Substitutions in a minibinder against a K Homology domain-containing protein

The starting design was a 73-residue helical minibinder that rested mainly through its third helix on a K Homology domain-containing protein from unclassified Candidatus Micrarchaeota. None of these binders was made or assayed, and all structures and binding effects are predictions.

Target sequence: MRLVALPKKTLNLLAKNNREELREVERAAGVKIKLSEEDAEIEAGADNPGSEWEAEQVLLALEAGFPAKQALKLLKEDYFMEKIDLGQAFRGNESQVTRYKARVIGSEGRAKKKIEEITGAFVAVGDESVAVIGKFEELKDAKEAVIRLLEGAPHANVFHFLERKKKREESA

Starting binder sequence: SKTPQERVSEALDEVEALIAFIEKEFPGLYEHALPVIEGGERVSRGETDSEAIAAQFLAFAQFLQKRYLPFLQ

Computed backbone of the complex, before any changes:
């Protein structure tokens, strides 16, 4: 049994629509989940105790802003998630957080979409985080792209880097 | 039948190797799991016989092994 602390906003989201998304996580992961005011309590079947950690990853992906279809990919053993916490990095400076988030999203969401198209990873921009989901190399590539954008690298240079790296991987 | 301490001890070296690999590639990814790892270490050293602590560690061990073990081999 595992307790996962979640923001009230996320707990409210999970309770919506007669817990439809939560029940999908329960079914797909083979766990039972009880919501409280501050936590999700996850209990896996005796044969697969590690499923409580897999379900936790899915809930954290929903918190990060991924749609359920993308979050549920984390139940596949070759999918991984990483989250970059902008609130901690830019503590007390909301204008910097907003500016850095805007760089990752890009005009009309084009930067986020471009990273996703080149790498195959999924990107979610939350209130105080940027998260990526993908297979191991997709995750590393998307994370590097996100970090370069957060550090101020020009968008074109980041996409060029990704495209060259992808081309080399295809030739290897 | 193996005791919880024996099962935790058998998995501990591999979990530590997996965490070292993960921390190199994705620093901080499982920082929130440190108490679970520390609990497993205490069980392995015989400092506690809590079945709940051993079970939490073994659940995390299974999760890591399923996903990351291929990268050590």
């Amino acid at each position: 049994m595992r307790l996962v602390a979640l923001p009230k906003k996320t707990l409210n989201l999970l309770a919506k629509n007669n817990r439809e998304e939560l029940r999908e996580v329960e079914r797909a992961a083979g766990v039972k989940i009880k919501l409280s005011e501050e936590d999700a309590e996850i209990e896996a079947g005796a044969d697969n105790p590690g499923s409580e950690w897999e379900a936790e990853q899915v809930l954290l992906a929903l918190e990060a802003g991924f749609p359920a279809k993308q979050a549920l990919k984390l139940l596949k053993e070759d999918y991984f998630m990483e989250k970059i916490d902008l609130g901690q990095a830019f503590r007390g400076n909301e204008s910097q957080v907003t500016r850095y988030k805007a760089r990752v999203i890009g005009s009309e969401g084009r930067a986020k979409k471009k990273i996703e198209e080149i790498t195959g990873a999924f990107v979610a921009v939350g209130d105080e985080s940027v998260a990526v989901i993908g297979k191991f190399e997709e995750l590393k590539d998307a994370k590097e792209a996100v970090i370069r954008l957060l550090e101020g690298a020009p968008h074109a240079n980041v996409f060029h880097f990704l495209e060259r790296k992808k081309k080399r991987e295809e030739s290897a | 039948s193996k005791t919880p301490q024996e099962r935790v001890s058998e998995a501990l070296d591999e979990v530590e190797a997996l965490i070292a690999f993960i921390e190199k590639e994705f620093p901080g990814l499982y920082e929130h799991a440190l108490p679970v790892i520390e609990g497993g270490e205490r069980v392995s050293r015989g400092e506690t016989d809590s079945e709940a602590i051993a079970a939490q560690f073994l659940a995390f061990a299974q999760f890591l092994q399923k996903r990351y073990l291929p990268f050590l081999q």

Binder Ala33, Val36, Phe60 and Phe63 gathered around target Trp53, with binder Ala59 and Gln62 against nearby target Pro49. Binder Phe21, Phe26, Tyr68 and Phe71 covered a second patch around target Phe80 and Phe136, while binder Arg67 hydrogen-bonded to the target backbone.

The first candidate, Pro70→Arg in the binder's third helix, ranked worse than the start. Proline had made no lasting contact, whereas arginine lay against target Asp78. The binder shifted, however, separating its Phe26 from target Glu82 and Leu139 and its Ala33 from target Trp53. Those losses may have outweighed the new contacts.

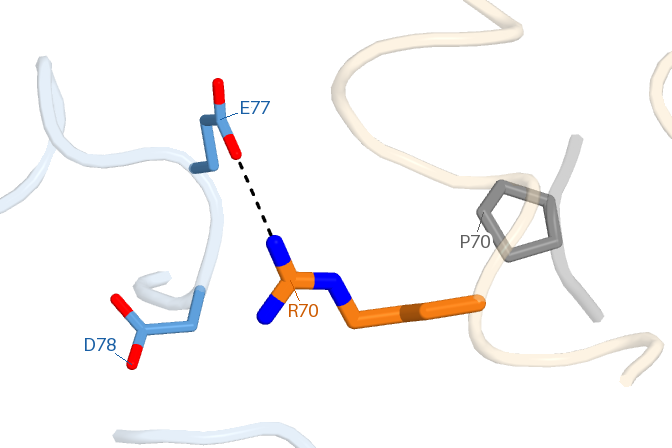
Pro70→Arg near target Glu77 and Asp78, with the old side chain gray, the new one orange and target residues blue. Dashes in these pictures mark polar contacts in a single prediction; the discussion ignores those that don't recur across predictions.

Gln62→Leu, in the same helix, was predicted to strengthen binding and became the running best. Leucine kept the contact with target Pro49 but gave up a hydrogen bond to the target's Gly50 backbone. Elsewhere, binder His32 gained a hydrogen bond to target Glu56, and binder Glu25 lost its salt bridge to target Lys140. The benefit could reflect nonpolar packing against proline or these wider adjustments.

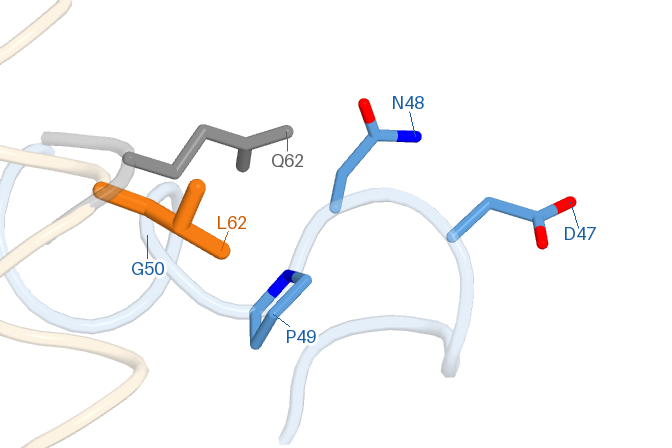
Gln62→Leu beside target Asp47, Asn48, Pro49 and Gly50.

The calculation strongly disfavored Glu31→Asp in the second helix. Glutamate had hydrogen-bonded to target Gln88, and the variant could not be placed reliably. Aspartate is one methylene shorter and might not reach, though that alone hardly explains so large an effect.

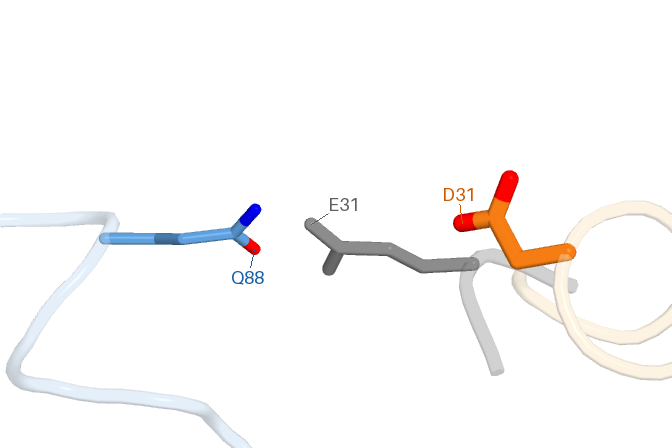
Glu31→Asp overlaid on the earlier pose, near target Gln88.

Arg67→His, in the third helix, was predicted to destabilize the complex greatly. Arginine had hydrogen-bonded to the backbone of target Leu74, Lys76, Glu77 and Tyr79. No dependable binding mode emerged with histidine, which probably lacked the reach and the multiple donors to sustain that network.

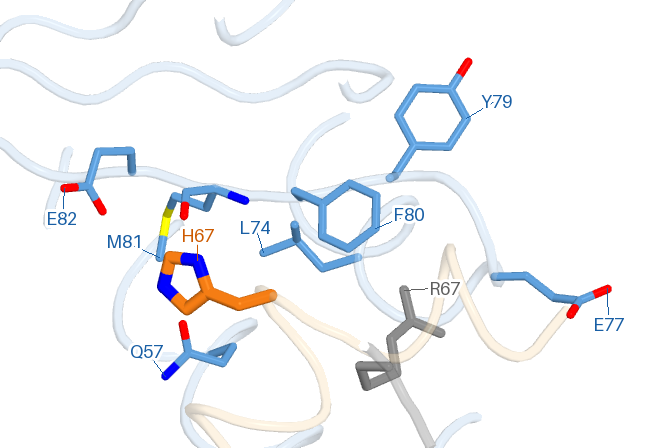
Arg67→His overlaid on the earlier pose, near target Leu74, Glu77 and Tyr79.

With Ala59→Phe, also in the third helix, the candidate ranked far worse. Alanine's methyl group had rested on target Pro49. The variant's placement was uncertain, but a plausible cause was too little room for an aromatic ring.

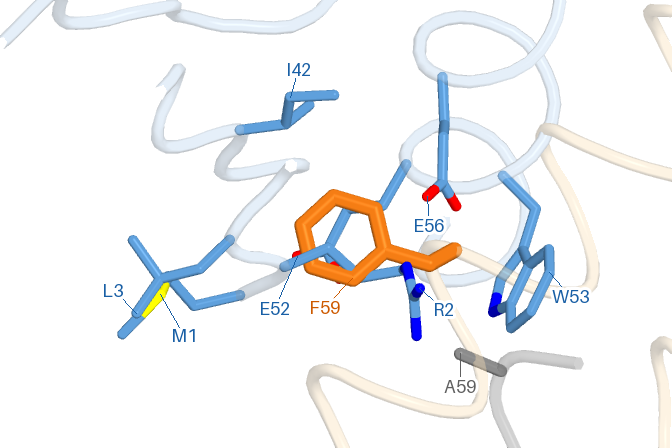
Ala59→Phe overlaid on the earlier pose, near target Met1, Glu52 and Trp53.

Binder Gln56→Glu, one helical turn away, was favored by the calculation and carried forward alongside Leu62. Glutamine had only grazed target Met1 and Trp53, whereas glutamate formed a salt bridge with target Arg2. The charge pair probably supplied the gain, despite the loss of the hydrogen bond from binder Arg67 to target Glu77.

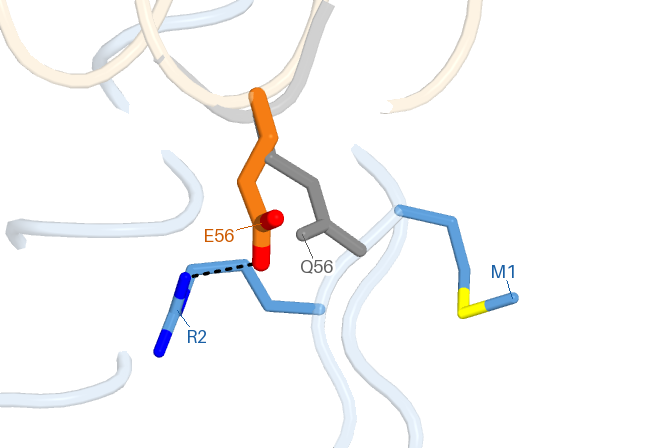
Gln56→Glu beside target Met1 and Arg2.

Together, Phe26→Leu in the loop after the first helix and Lys66→Leu in the third were predicted to weaken binding sharply. Phe26 had touched target Phe80, Glu82, Phe136 and Leu139, but its smaller replacement reached only Glu82. Leu66 lost lysine's salt bridge to target Glu54 and found no steady partner. Either loss could have mattered, and their shares could not be separated.

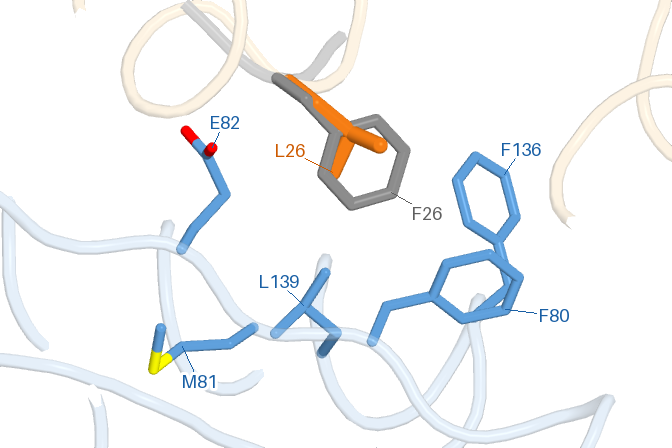
Phe26→Leu among target Phe80, Glu82, Phe136 and Leu139.

Pro27→Tyr, at the start of the second helix, ranked far worse than the running best. Proline had merely brushed target Glu82 and Lys143, so its contacts did not explain why the variant lacked a reliable placement. Its rigid ring may have helped shape the adjoining binder loop.

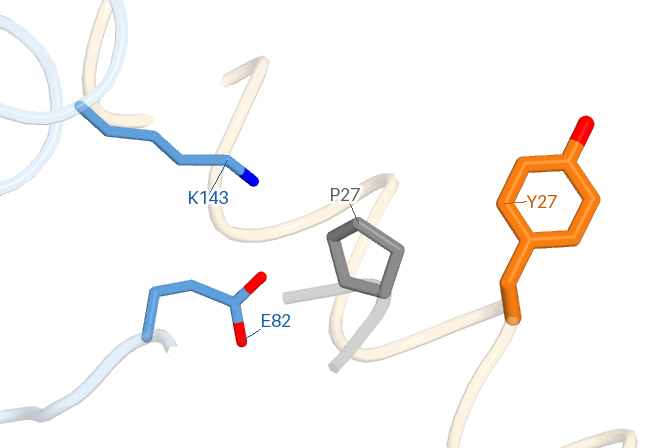
Pro27→Tyr overlaid on the earlier pose, near target Glu82 and Lys143.

Predicted binding was essentially unchanged by Phe60→Leu in the third helix, and the substitution was not kept. Both side chains lay against target Trp53, suggesting that this contact did not require an aromatic ring.

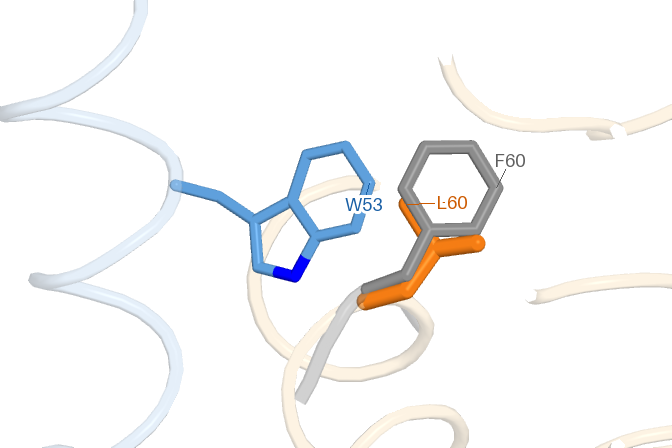
Phe60→Leu beside target Trp53.

The pairing of Pro27→Arg with Phe71→Leu was strongly disfavored by the calculation. Pro27 had made only glancing contact, while Phe71, near the end of the third helix, had nestled against target Phe80 and Phe136. With no trustworthy model of the variant complex, altered backbone shape and lost aromatic packing both remained possible causes.

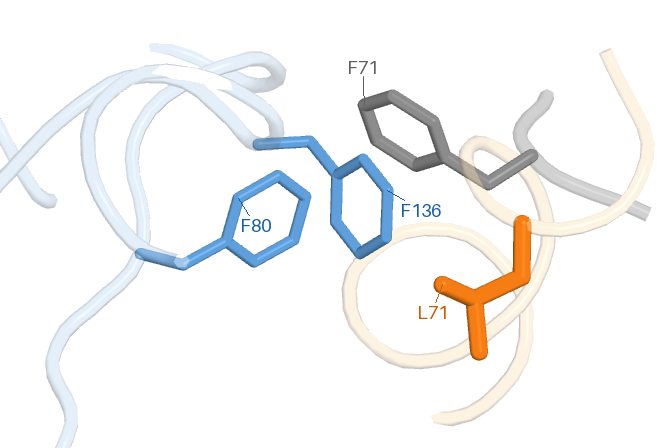
Phe71→Leu beside target Phe80 and Phe136.

Ala59→Gly ranked about level with the running best, which kept alanine. Packing against target Pro49 gave way to faint contact with target Pro49, Gly50 and Trp53, so the methyl group appeared to contribute little.

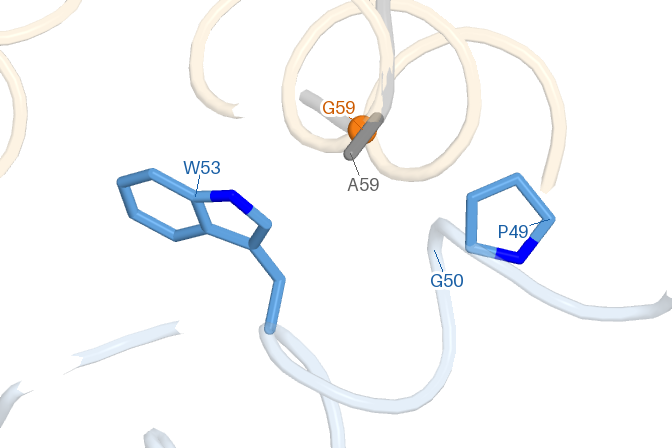
Ala59→Gly near target Pro49, Gly50 and Trp53.

Phe63→Asp, in the third helix, was predicted to destabilize the complex severely. The ring had lain across target Trp53, Glu54 and Gln57, and the variant found no convincing placement. Aspartate presumably sacrificed that packing while bringing a negative charge close to target Glu54.

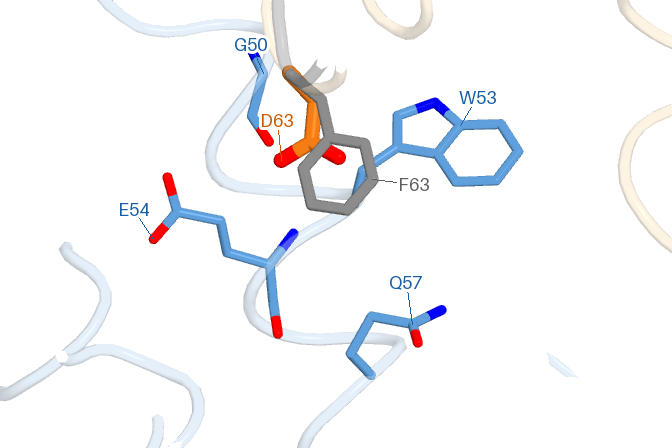
Phe63→Asp overlaid on the earlier pose, near target Trp53, Glu54 and Gln57.

In the second helix, Leu29→Ile ranked far worse. The backbone of binder Leu29 had hydrogen-bonded to target Glu82, but isoleucine only skimmed target Met81 and Glu82. Hydrogen bonds from binder Gly28 to target Glu82 and from binder His32 to target Glu56 also disappeared. Isoleucine branches next to the backbone and may have displaced this segment.

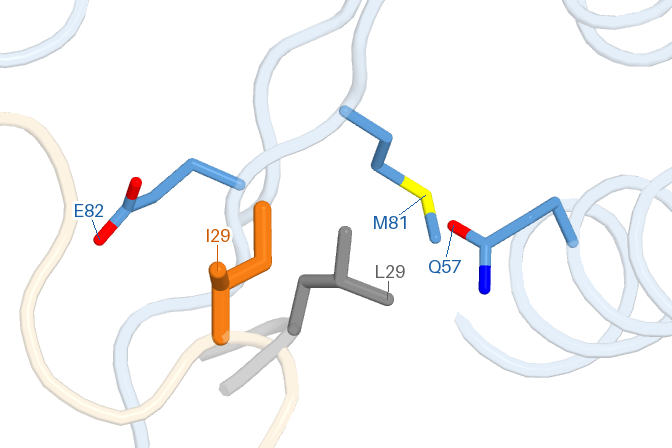
Leu29→Ile near target Gln57, Met81 and Glu82.

Ala59→Leu was predicted to weaken binding. Leucine still met target Pro49, and binder Arg67 even gained a salt bridge to target Glu54, so the contacts offered no clear explanation. Size seemed the likeliest factor, since glycine was tolerated, leucine was costly and phenylalanine was much more so.

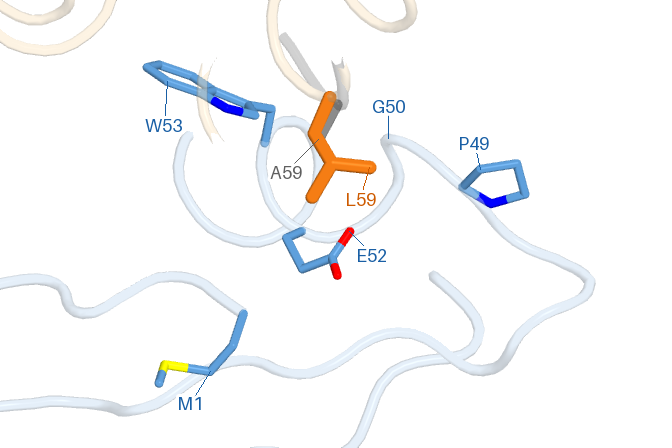
Ala59→Leu among target Met1, Pro49, Gly50 and Trp53.

A candidate combining Glu31→Lys and Phe60→Asp ranked far worse. Glu31 had by now only grazed target Gln88, whereas lysine hydrogen-bonded to it and formed a salt bridge with target Asp85. Binder Asp60 paired with target Arg2, but target Trp53 lost its contacts with binder positions 33, 36 and 60. The new charge pairs apparently could not replace that packing, although neither substitution was tested alone.

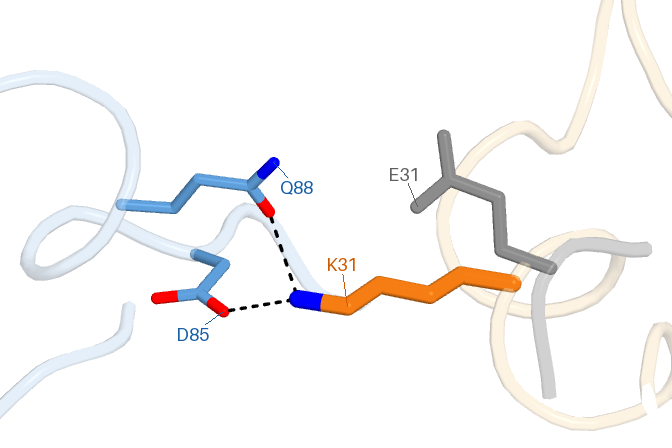
Glu31→Lys beside target Asp85 and Gln88.

Leu62→Gln with Phe63→Tyr was predicted to stabilize the complex, and both entered the running best. Where leucine had touched only target Pro49, the restored glutamine lay along target Asn48, Pro49 and Gly50 and hydrogen-bonded to the backbone of Asp47 and Gly50. Tyrosine kept the ring's contacts with target Trp53 and Glu54 and traded Gln57 for Gly50. Because leucine had earlier outranked glutamine, the preference at position 62 may depend on its neighbors, and the gain could be assigned only to the pair.

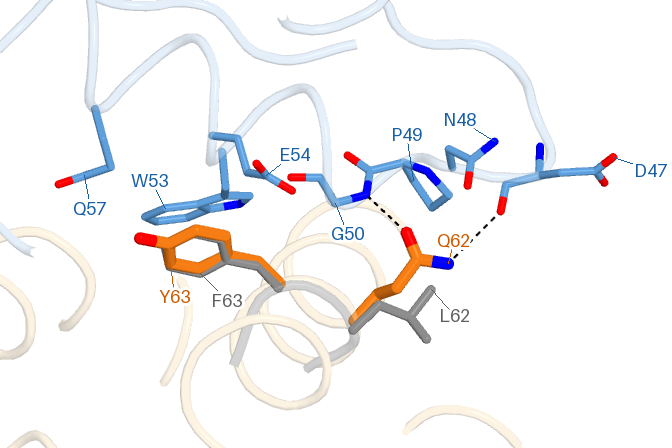
Leu62→Gln and Phe63→Tyr near target Asp47, Pro49, Gly50, Trp53 and Glu54.

The calculation disfavored Phe60→Trp. Both rings rested on target Trp53, leaving the decline unexplained by contacts. Given that leucine had been tolerated, the larger indole may simply have fitted less well.

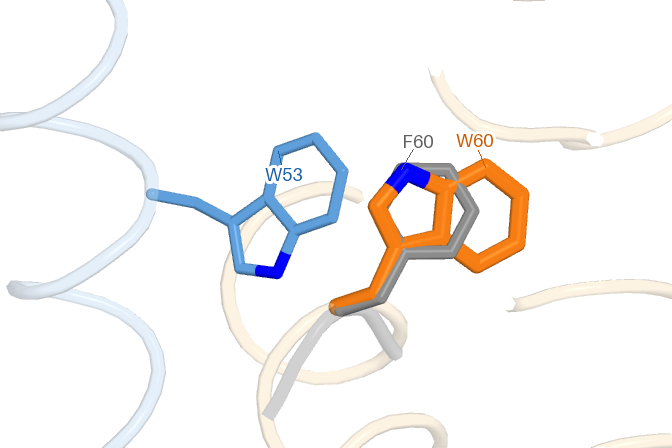
Phe60→Trp beside target Trp53.

The best design overall was the candidate that introduced Leu62→Gln and Phe63→Tyr. It ranked far better than the start and had a confidently predicted interface. With Gln62 restored, its only net substitutions were Gln56→Glu and Phe63→Tyr.

Final binder sequence: SKTPQERVSEALDEVEALIAFIEKEFPGLYEHALPVIEGGERVSRGETDSEAIAAEFLAFAQYLQKRYLPFLQ

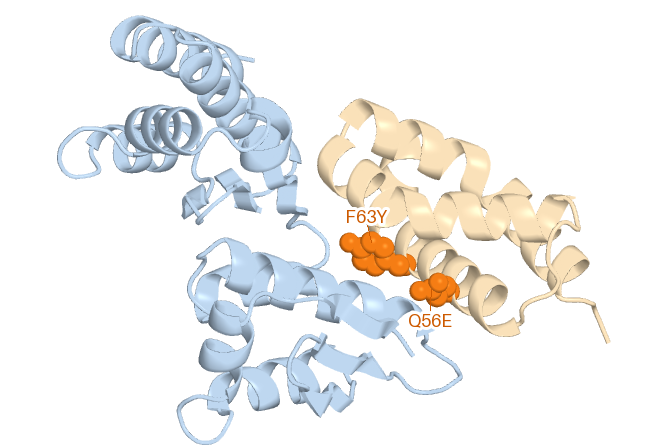
The final complex, with the target pale blue, the binder pale orange and the side chains changed by Gln56→Glu and Phe63→Tyr as orange spheres.

The predictions favored a binder that covered two nonpolar patches. Around target Trp53, this meant an aromatic ring at binder position 63 and phenylalanine or leucine at 60, supported by His32, Ala33 and Val36. Around target Phe80 and Phe136, the best design retained binder Phe21, Phe26, Tyr68 and Phe71, although none was tested individually. The favored polar anchors were binder Glu56 opposite target Arg2, binder Arg67 against the target backbone, and the backbone of binder Gly28 and Leu29 facing target Glu82. At binder position 62, leucine did well beside Phe63, and glutamine beside Tyr63.

The predictions argued against anything bulkier than alanine at binder position 59, tryptophan at 60, and trading the packing around target Trp53 for charged groups. They also favored keeping binder Pro27, Leu29 and Glu31, in a stretch where even conservative substitutions ranked far worse.